Nanobody variants against a pyrimidine/purine nucleoside phosphorylase

Target, the phosphorylase from Pseudomonadota: MTEKALIEGVSVAKEANVYFGGKCVSHGITLADGSRKSVGVIMPATLTFTTGAPEVMEIVAGACSVRMGGEAEWRNFEAGQTFNVAGSSSFDIQVVGSPMHYVCHFG

Starting nanobody (VHH): QVQLVESGGGLVQVGGSLRLSCVVSGSIFSRFSIGWYRQAPGKRREMVADILSDGSTDYAGSVKGRFTISRDNAKKTSYLQMNNVKPEDTGVYYCRLMSMDGYWGQGTQVTVSS

Structure prediction before any mutation:
């Protein structure tokens, strides 16, 4: 049996963040050192997110295509890969077929 | 850091109109994606309207045809035009940056009187 990857010792916000009518759902978590992340799922859809602070998106399961704000090209990502989004920017993200699971690292 | 400030709330009669504003301050992408939400007393916060960076919009069924969301990129401001308001529209209206961090404004009260 393959063990699943875990984030341990965190506080989990009980109320989910629900975006785009349920196409993206996440829970905020706070680590012992006070740092914040969110753990979420994006259902098959094309969505647009805006950034304030920089973000690192870690793909845990599934796959997606991402286009940074102001750029024309899409880049593909799958489980085990990450992508960075600059602060004060945006990105489009497309999930096809199966849900994509992620961890978003802030700051 | 990014901050959002709503304004334009107040008392409005049934069937009347009101325009809400959400000013975004701080370092942010000029074509920001933003949503408006509302919370009636004793209820959960619910989506009202979204406007995405490409200008596309979406509305909750309960407000479609009556409310219009718009954005002025130069002023970093989103507007929610509320027309033909109903008692059910009473609540605190919030804007939210459509970001993974989910920045919220403080809210502006809208009260629909008969």

The site lay mostly on the target's β-strands. Nanobody CDR3 ran past target Y19 and T50 and placed M100 in a largely hydrophobic pocket that included target F49, M57, Y102 and F106. CDR1 reached target T50 and S88–S90, and CDR2 met target F20. Residues are numbered sequentially along each chain, not by an antibody scheme.

All structures and binding effects described here were computed, not measured. Each variant was compared with its parent, the best design up to that point, and all mutations were in the nanobody.

1. L52M was predicted to strengthen binding. In CDR2, leucine had rested against target F20, while methionine kept that contact and also reached target L47. Its longer, more flexible side chain probably fitted this hydrophobic patch better. Nanobody S33 also settled against target T48, and the variant became the parent.

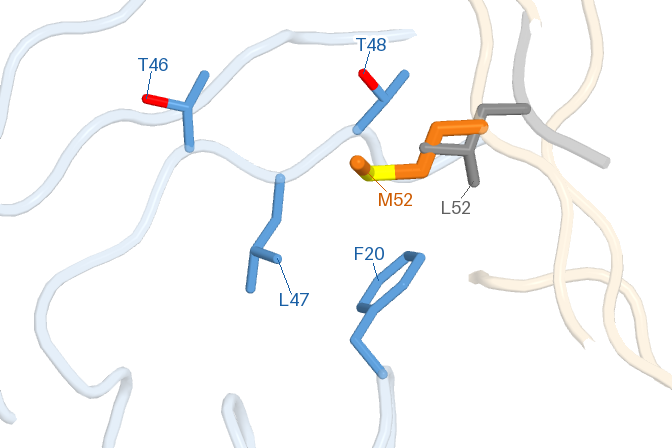
L52M near target F20, L47 and T48, with the old side chain gray, the new one orange and target residues blue. Throughout, dashed lines are the polar contacts of just the one model drawn; the text counts only contacts that most of the models share.

2. Together, F29I, D50S and S99D were predicted to weaken binding sharply. In the parent, F29 lay against target G69, S89 and S90, D50 touched target F20, and the S99 backbone hydrogen-bonded to target Y19. The variant could not be placed reliably, so its contacts were unknown and no single mutation could be blamed.

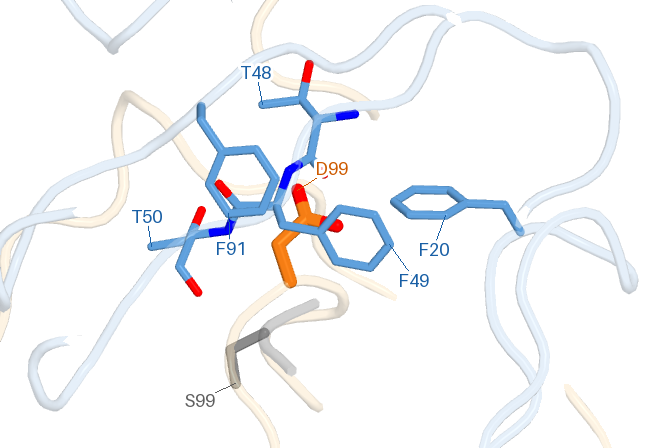
S99D, overlaid on the parent's pose, with target F20, F49, T50 and F91.

3. F29D, M98L and S99F brought a large predicted loss of binding. The binding mode became uncertain. Aspartate replaced a CDR1 ring with a charge that may have lacked a partner. The other mutations altered the CDR3 stretch where M98 had contacted target Y19 and F20 and paired its backbone with target T50.

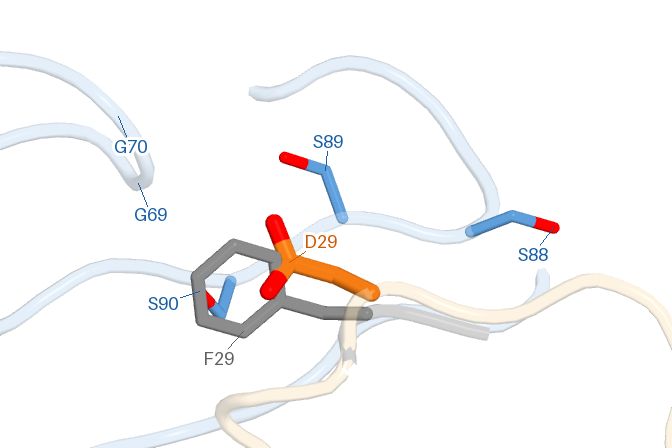
F29D with target G69, G70 and S88–S90.

4. With I28L, S33L and S99P, predicted binding was much weaker. No dependable complex emerged. I28 had only grazed target S88, but S33 had hydrogen-bonded to the backbone of target T48, which a leucine side chain cannot do. Proline also restricts the backbone and lacks an amide hydrogen, possibly disturbing the bond from position 99 to target Y19.

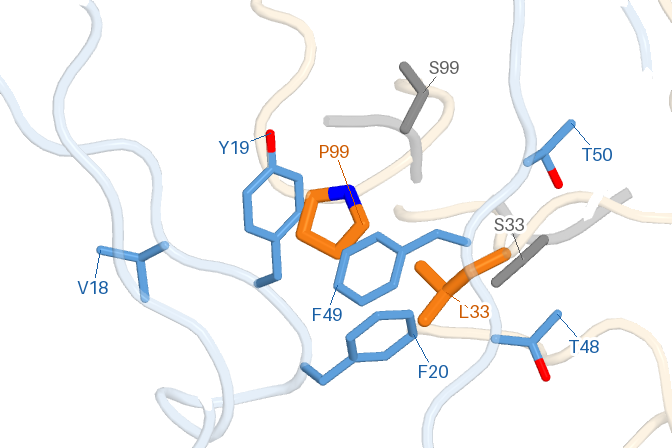
S33L and S99P, overlaid on the parent's pose, with target Y19, F20, T48 and T50.

5. D50E, G55D and M100F were predicted to strengthen binding greatly. F100 kept methionine's pocket contacts and added side-chain contact with target Y19 and C24, though the backbone bond to Y19 went. A rigid ring plausibly filled this aromatic-lined space better. The longer E50 gained a hydrogen bond to the target F20 backbone, while D55 made no lasting contact. Nanobody D101 lost its salt bridge to target R36, bonded to the target A53 backbone and sat near the like-charged target E55. All three mutations were carried forward, their separate contributions unresolved.

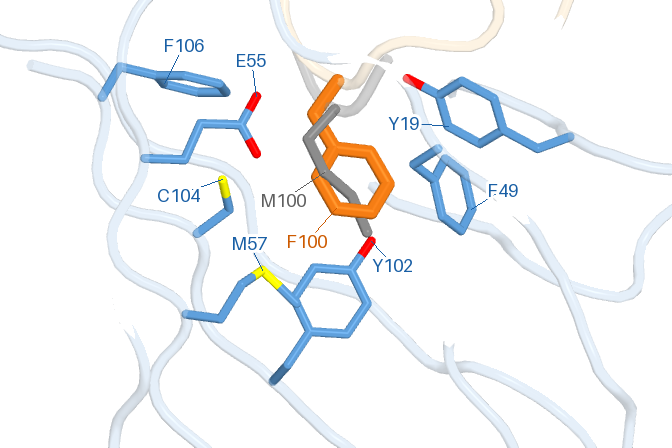
M100F among target Y19, F49, M57, Y102 and F106.

6. S33A left predicted binding essentially unchanged. Alanine lost the side-chain hydrogen bond to target T48 but still nestled against that residue and kept the backbone bond to target T50. The hydroxyl therefore seemed dispensable. The parent retained serine.

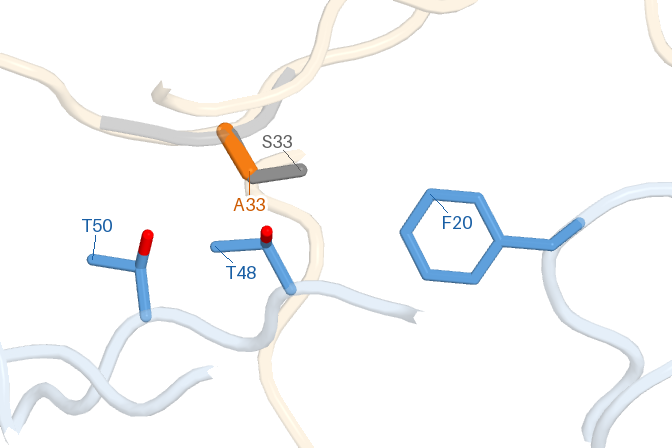
S33A with target F20, T48 and T50.

7. The combination of I28V, F32M and D101E was predicted to weaken binding. The shorter V28 only skimmed target T50, where isoleucine had made firm contact, and position 32 remained marginal. E101 reached target R36 to form a salt bridge but stayed near target E55, and nanobody Y103 left target G52. The added ion pair apparently did not offset the other changes.

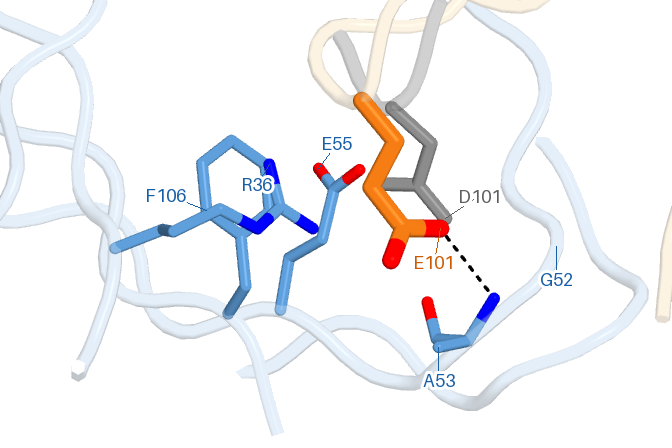
D101E with target R36, A53, E55 and F106.

8. Predicted binding fell steeply with S33N, E50V and Y103Q. The variant had no trustworthy placement. Asparagine may have crowded target T48, valine could not reproduce the E50 hydrogen bond to target F20, and glutamine removed the ring that had covered target G52.

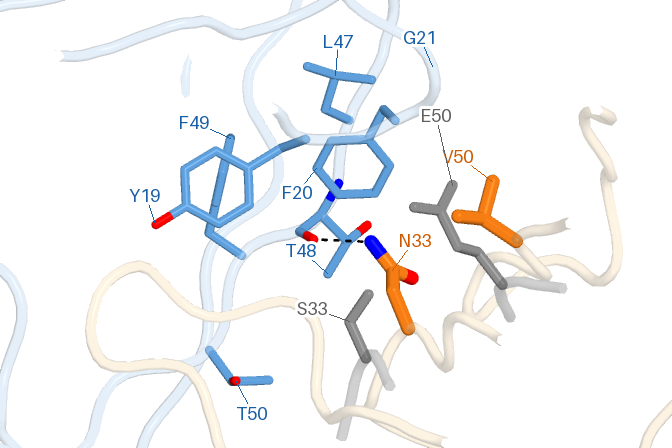
S33N and E50V with target F20, T48 and T50.

9. R96G alone was predicted to weaken binding severely. This CDR3 arginine had lain along target Y19 and hydrogen-bonded to the target V18 backbone, and glycine did neither. Nanobody S33 lost target T48 and F29 lost target G69, while nanobody R45 found target E15 and F100 reached target S38 and I42. These widespread shifts suggested that the arginine had helped orient the whole nanobody.

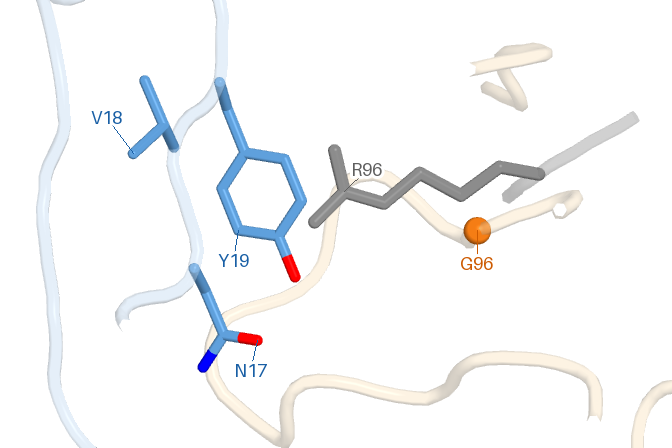
R96G with target N17, V18 and Y19.

10. S27I, S53D and Y103V were predicted to weaken binding substantially. How this variant would sit was unclear. Isoleucine removed a hydroxyl that had bonded to target S88, aspartate put a charge where S53 had brushed target T48 and S90, and valine replaced the ring over target G52. Any of these could have contributed.

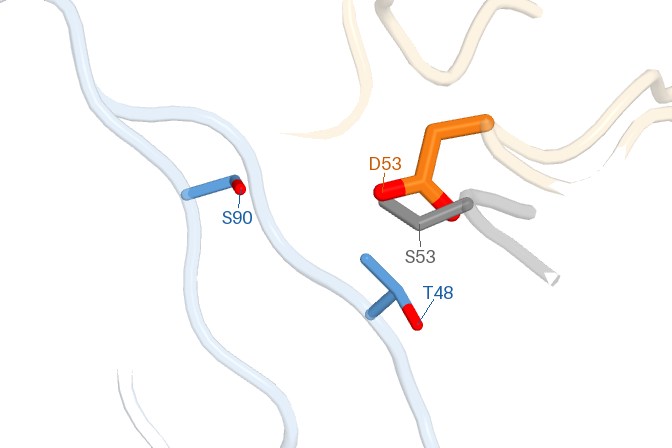
S53D with target T48 and S90.

11. F32M, E50D and D101E were predicted to strengthen binding. M32, like phenylalanine, scarcely reached target T50. D50 still touched target F20 but lost the hydrogen bond. E101 stayed against target F106, gave up the bond to target A53 and was no longer near target E55, so reduced repulsion may have helped. Variant 7 had shared two of these mutations, which pointed to keeping I28, restoring D50, or both as the difference. This variant became the parent.

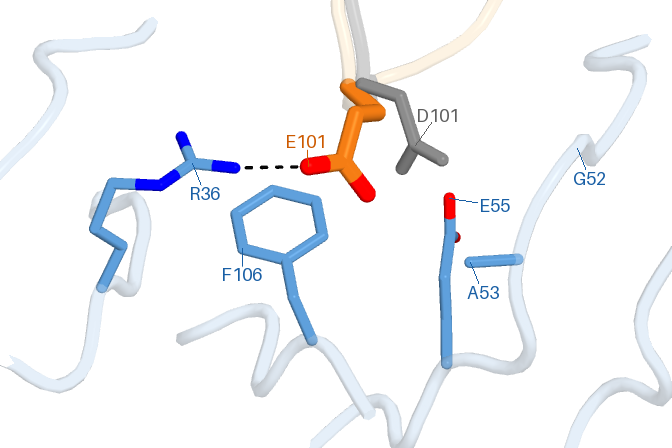
D101E with target R36, G52, A53, E55 and F106.

12. For S33D, the prediction was far weaker binding. The close serine contacts with target T48 and T50 gave way to an uncertain binding mode. Since alanine had been tolerated, loss of the hydroxyl was an unlikely cause. More probably, this snug spot could not accommodate a larger, charged group.

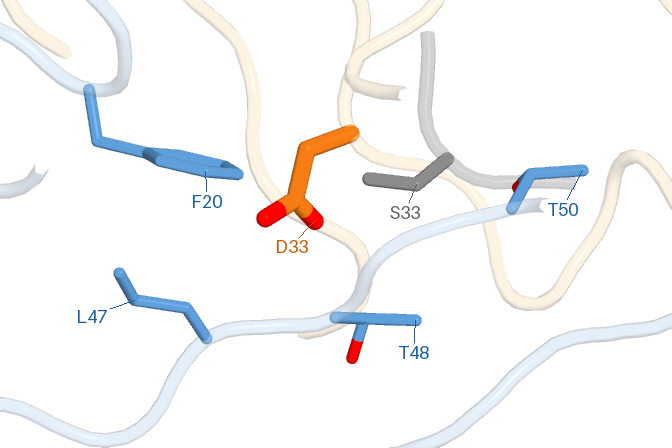
S33D with target F20, L47, T48 and T50.

13. F29Y, S99D and F100Y were predicted to weaken binding heavily. No reliable arrangement was found. Both tyrosines added a hydroxyl to a ring already in contact with the target, and at position 100 this may have been costly to bury. Aspartate also placed a charge beside that pocket.

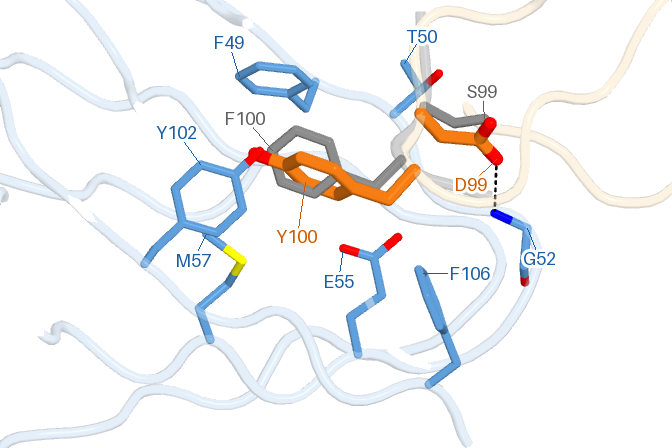
F100Y and S99D, with target F49, E55, M57, Y102 and F106.

14. A large drop in predicted binding followed D50E, R96Y and Y103P. The variant's position on the target was unresolved. E50 had appeared in an earlier parent, so suspicion fell more on losing the arginine at target V18 and Y19, or on replacing the ring at target G52 with a backbone-constraining proline.

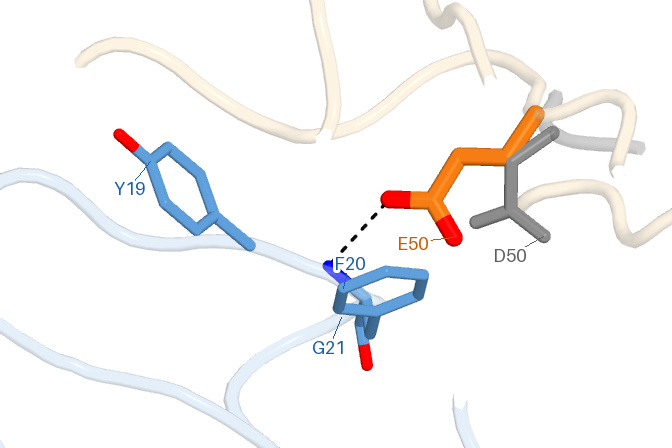
D50E with target Y19, F20 and G21.

15. L97N was predicted to weaken binding markedly. This CDR3 leucine had pressed against target T50, and asparagine hydrogen-bonded to it instead. CDR1 rearranged: S27 lost its bonds to target S88 and F29 left target S89, while I28, R31 and M32 found new contacts. Leucine's nonpolar bulk seemed to support this region better than a hydrogen bond did.

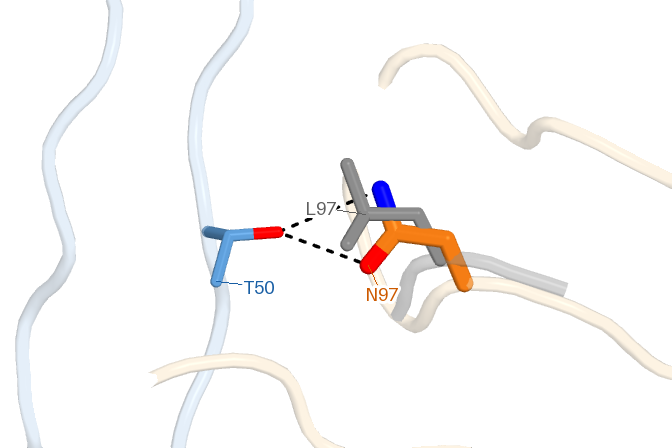
L97N with target T50.

16. F29L, R96L and L97I made predicted binding much weaker. The complex could not be modelled with confidence. All three new side chains were hydrophobic, but L96 could not supply the arginine's bond to target V18. The other mutations changed the shapes presented to target S89, S90 and T50.

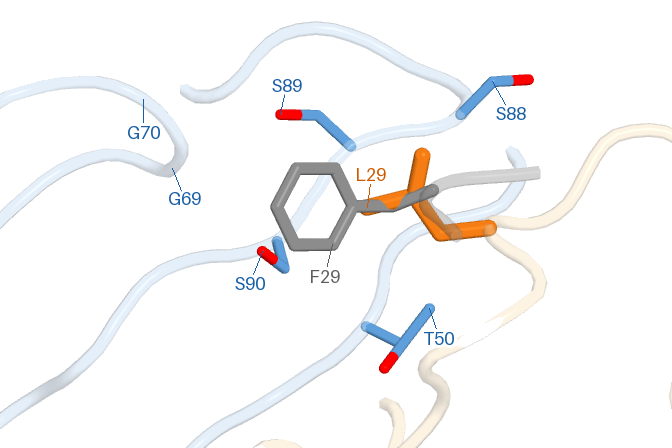
F29L with target T50, G69 and S88–S90.

17. S33P, F100M and E101D were predicted to weaken binding considerably. P33 touched target F20 and T48 but lost the hydrogen bonds to target T48 and T50. M100 regained a backbone bond to target Y19 while giving up side-chain contact with Y19 and target C24. D101 formed the salt bridge to target R36, which again did not rescue the variant. Nanobody D50 also parted from target F20.

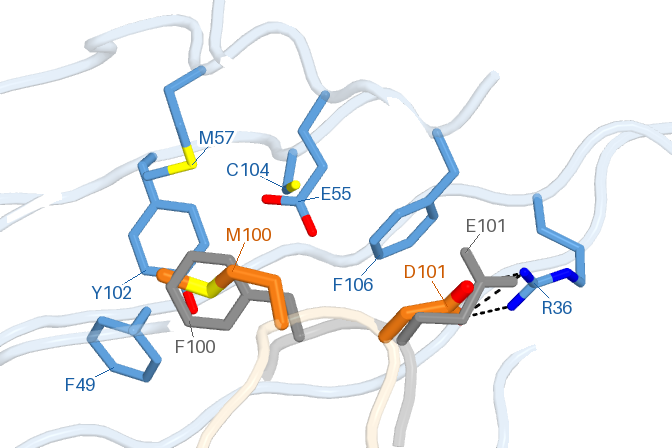
F100M and E101D with target R36, F49, M57, Y102 and F106.

18. Binding was predicted to weaken greatly with I28M, R96E and F100Y. No convincing placement remained. The mutations altered the I28 contact with target T50, reversed the charge beside target Y19 and again put a hydroxyl on the pocket ring. Variant 9 made the loss of arginine a plausible cause, though the others may have added to it.

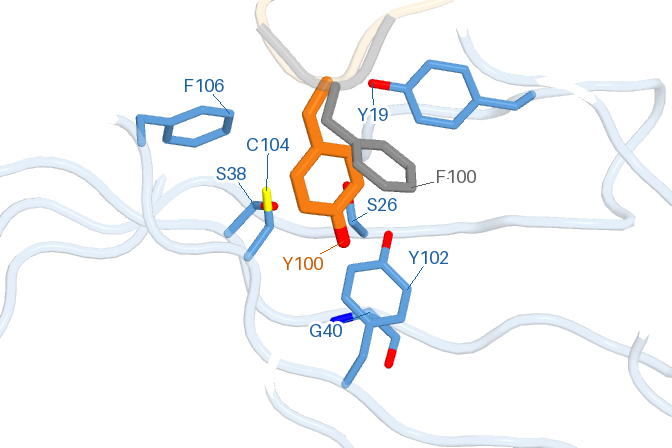
F100Y, overlaid on the parent's pose, with target Y19, Y102, C104 and F106.

19. I28S, F29L and M98I produced a major weakening of predicted binding. S28 lost target T50 and only grazed target S88, while L29 traded target G69 for T50. I98 preserved methionine's contacts and added target F49. Nanobody S27 lost its bonds to target S88 and S33 slipped from target T48, despite new bonds from nanobody Y37 and S53. The smaller CDR1 side chains may have unseated that loop.

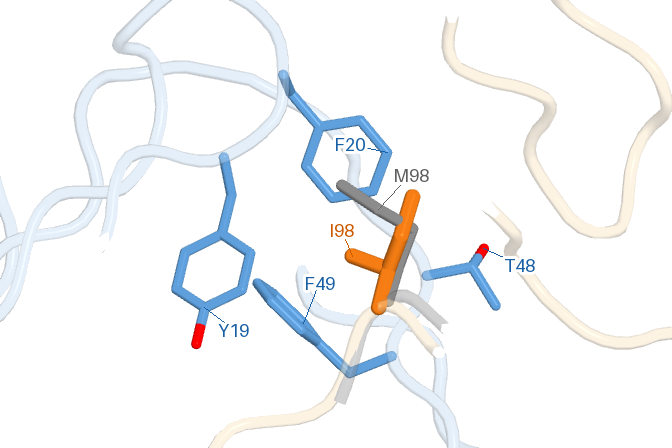
M98I with target Y19, F20, T48 and F49.

Variant 11 was the best design overall. It carried F32M, L52M, G55D, M100F and D101E, had a confidently modelled interface, and was predicted to bind far more strongly than the starting nanobody.

Final nanobody: QVQLVESGGGLVQVGGSLRLSCVVSGSIFSRMSIGWYRQAPGKRREMVADIMSDDSTDYAGSVKGRFTISRDNAKKTSYLQMNNVKPEDTGVYYCRLMSFEGYWGQGTQVTVSS

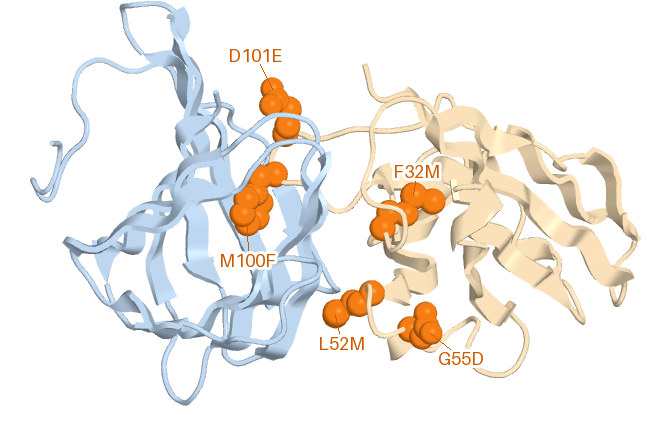
The final complex, with the target pale blue, the nanobody pale orange and side chains that differ from the start as orange spheres.

Against this target, the predictions favored an interface built around CDR3. They called for arginine at nanobody position 96, along target V18 and Y19, and a nonpolar leucine at 97, against target T50. M98 and S99 supplied backbone hydrogen bonds. The target's hydrophobic pocket appeared to suit phenylalanine at 100, although that mutation was never tested alone.

Around this core, the predictions favored a flexible hydrophobic methionine at nanobody position 52, over target F20 and L47, and a small, uncharged serine or alanine at 33. The best design also kept S27, I28 and F29 against target T50 and S88–S90, and Y103 against target G52. Support for these came from combined mutations and was less direct.

The clearest things to avoid were removing R96, putting asparagine at 97 and putting aspartate at 33. Every variant that changed F29 or S99, or placed tyrosine at 100, also fared poorly, always alongside other mutations. Added hydrogen bonds or a salt bridge to target R36 did not ensure stronger predicted binding, and preserving a close fit appeared to matter more.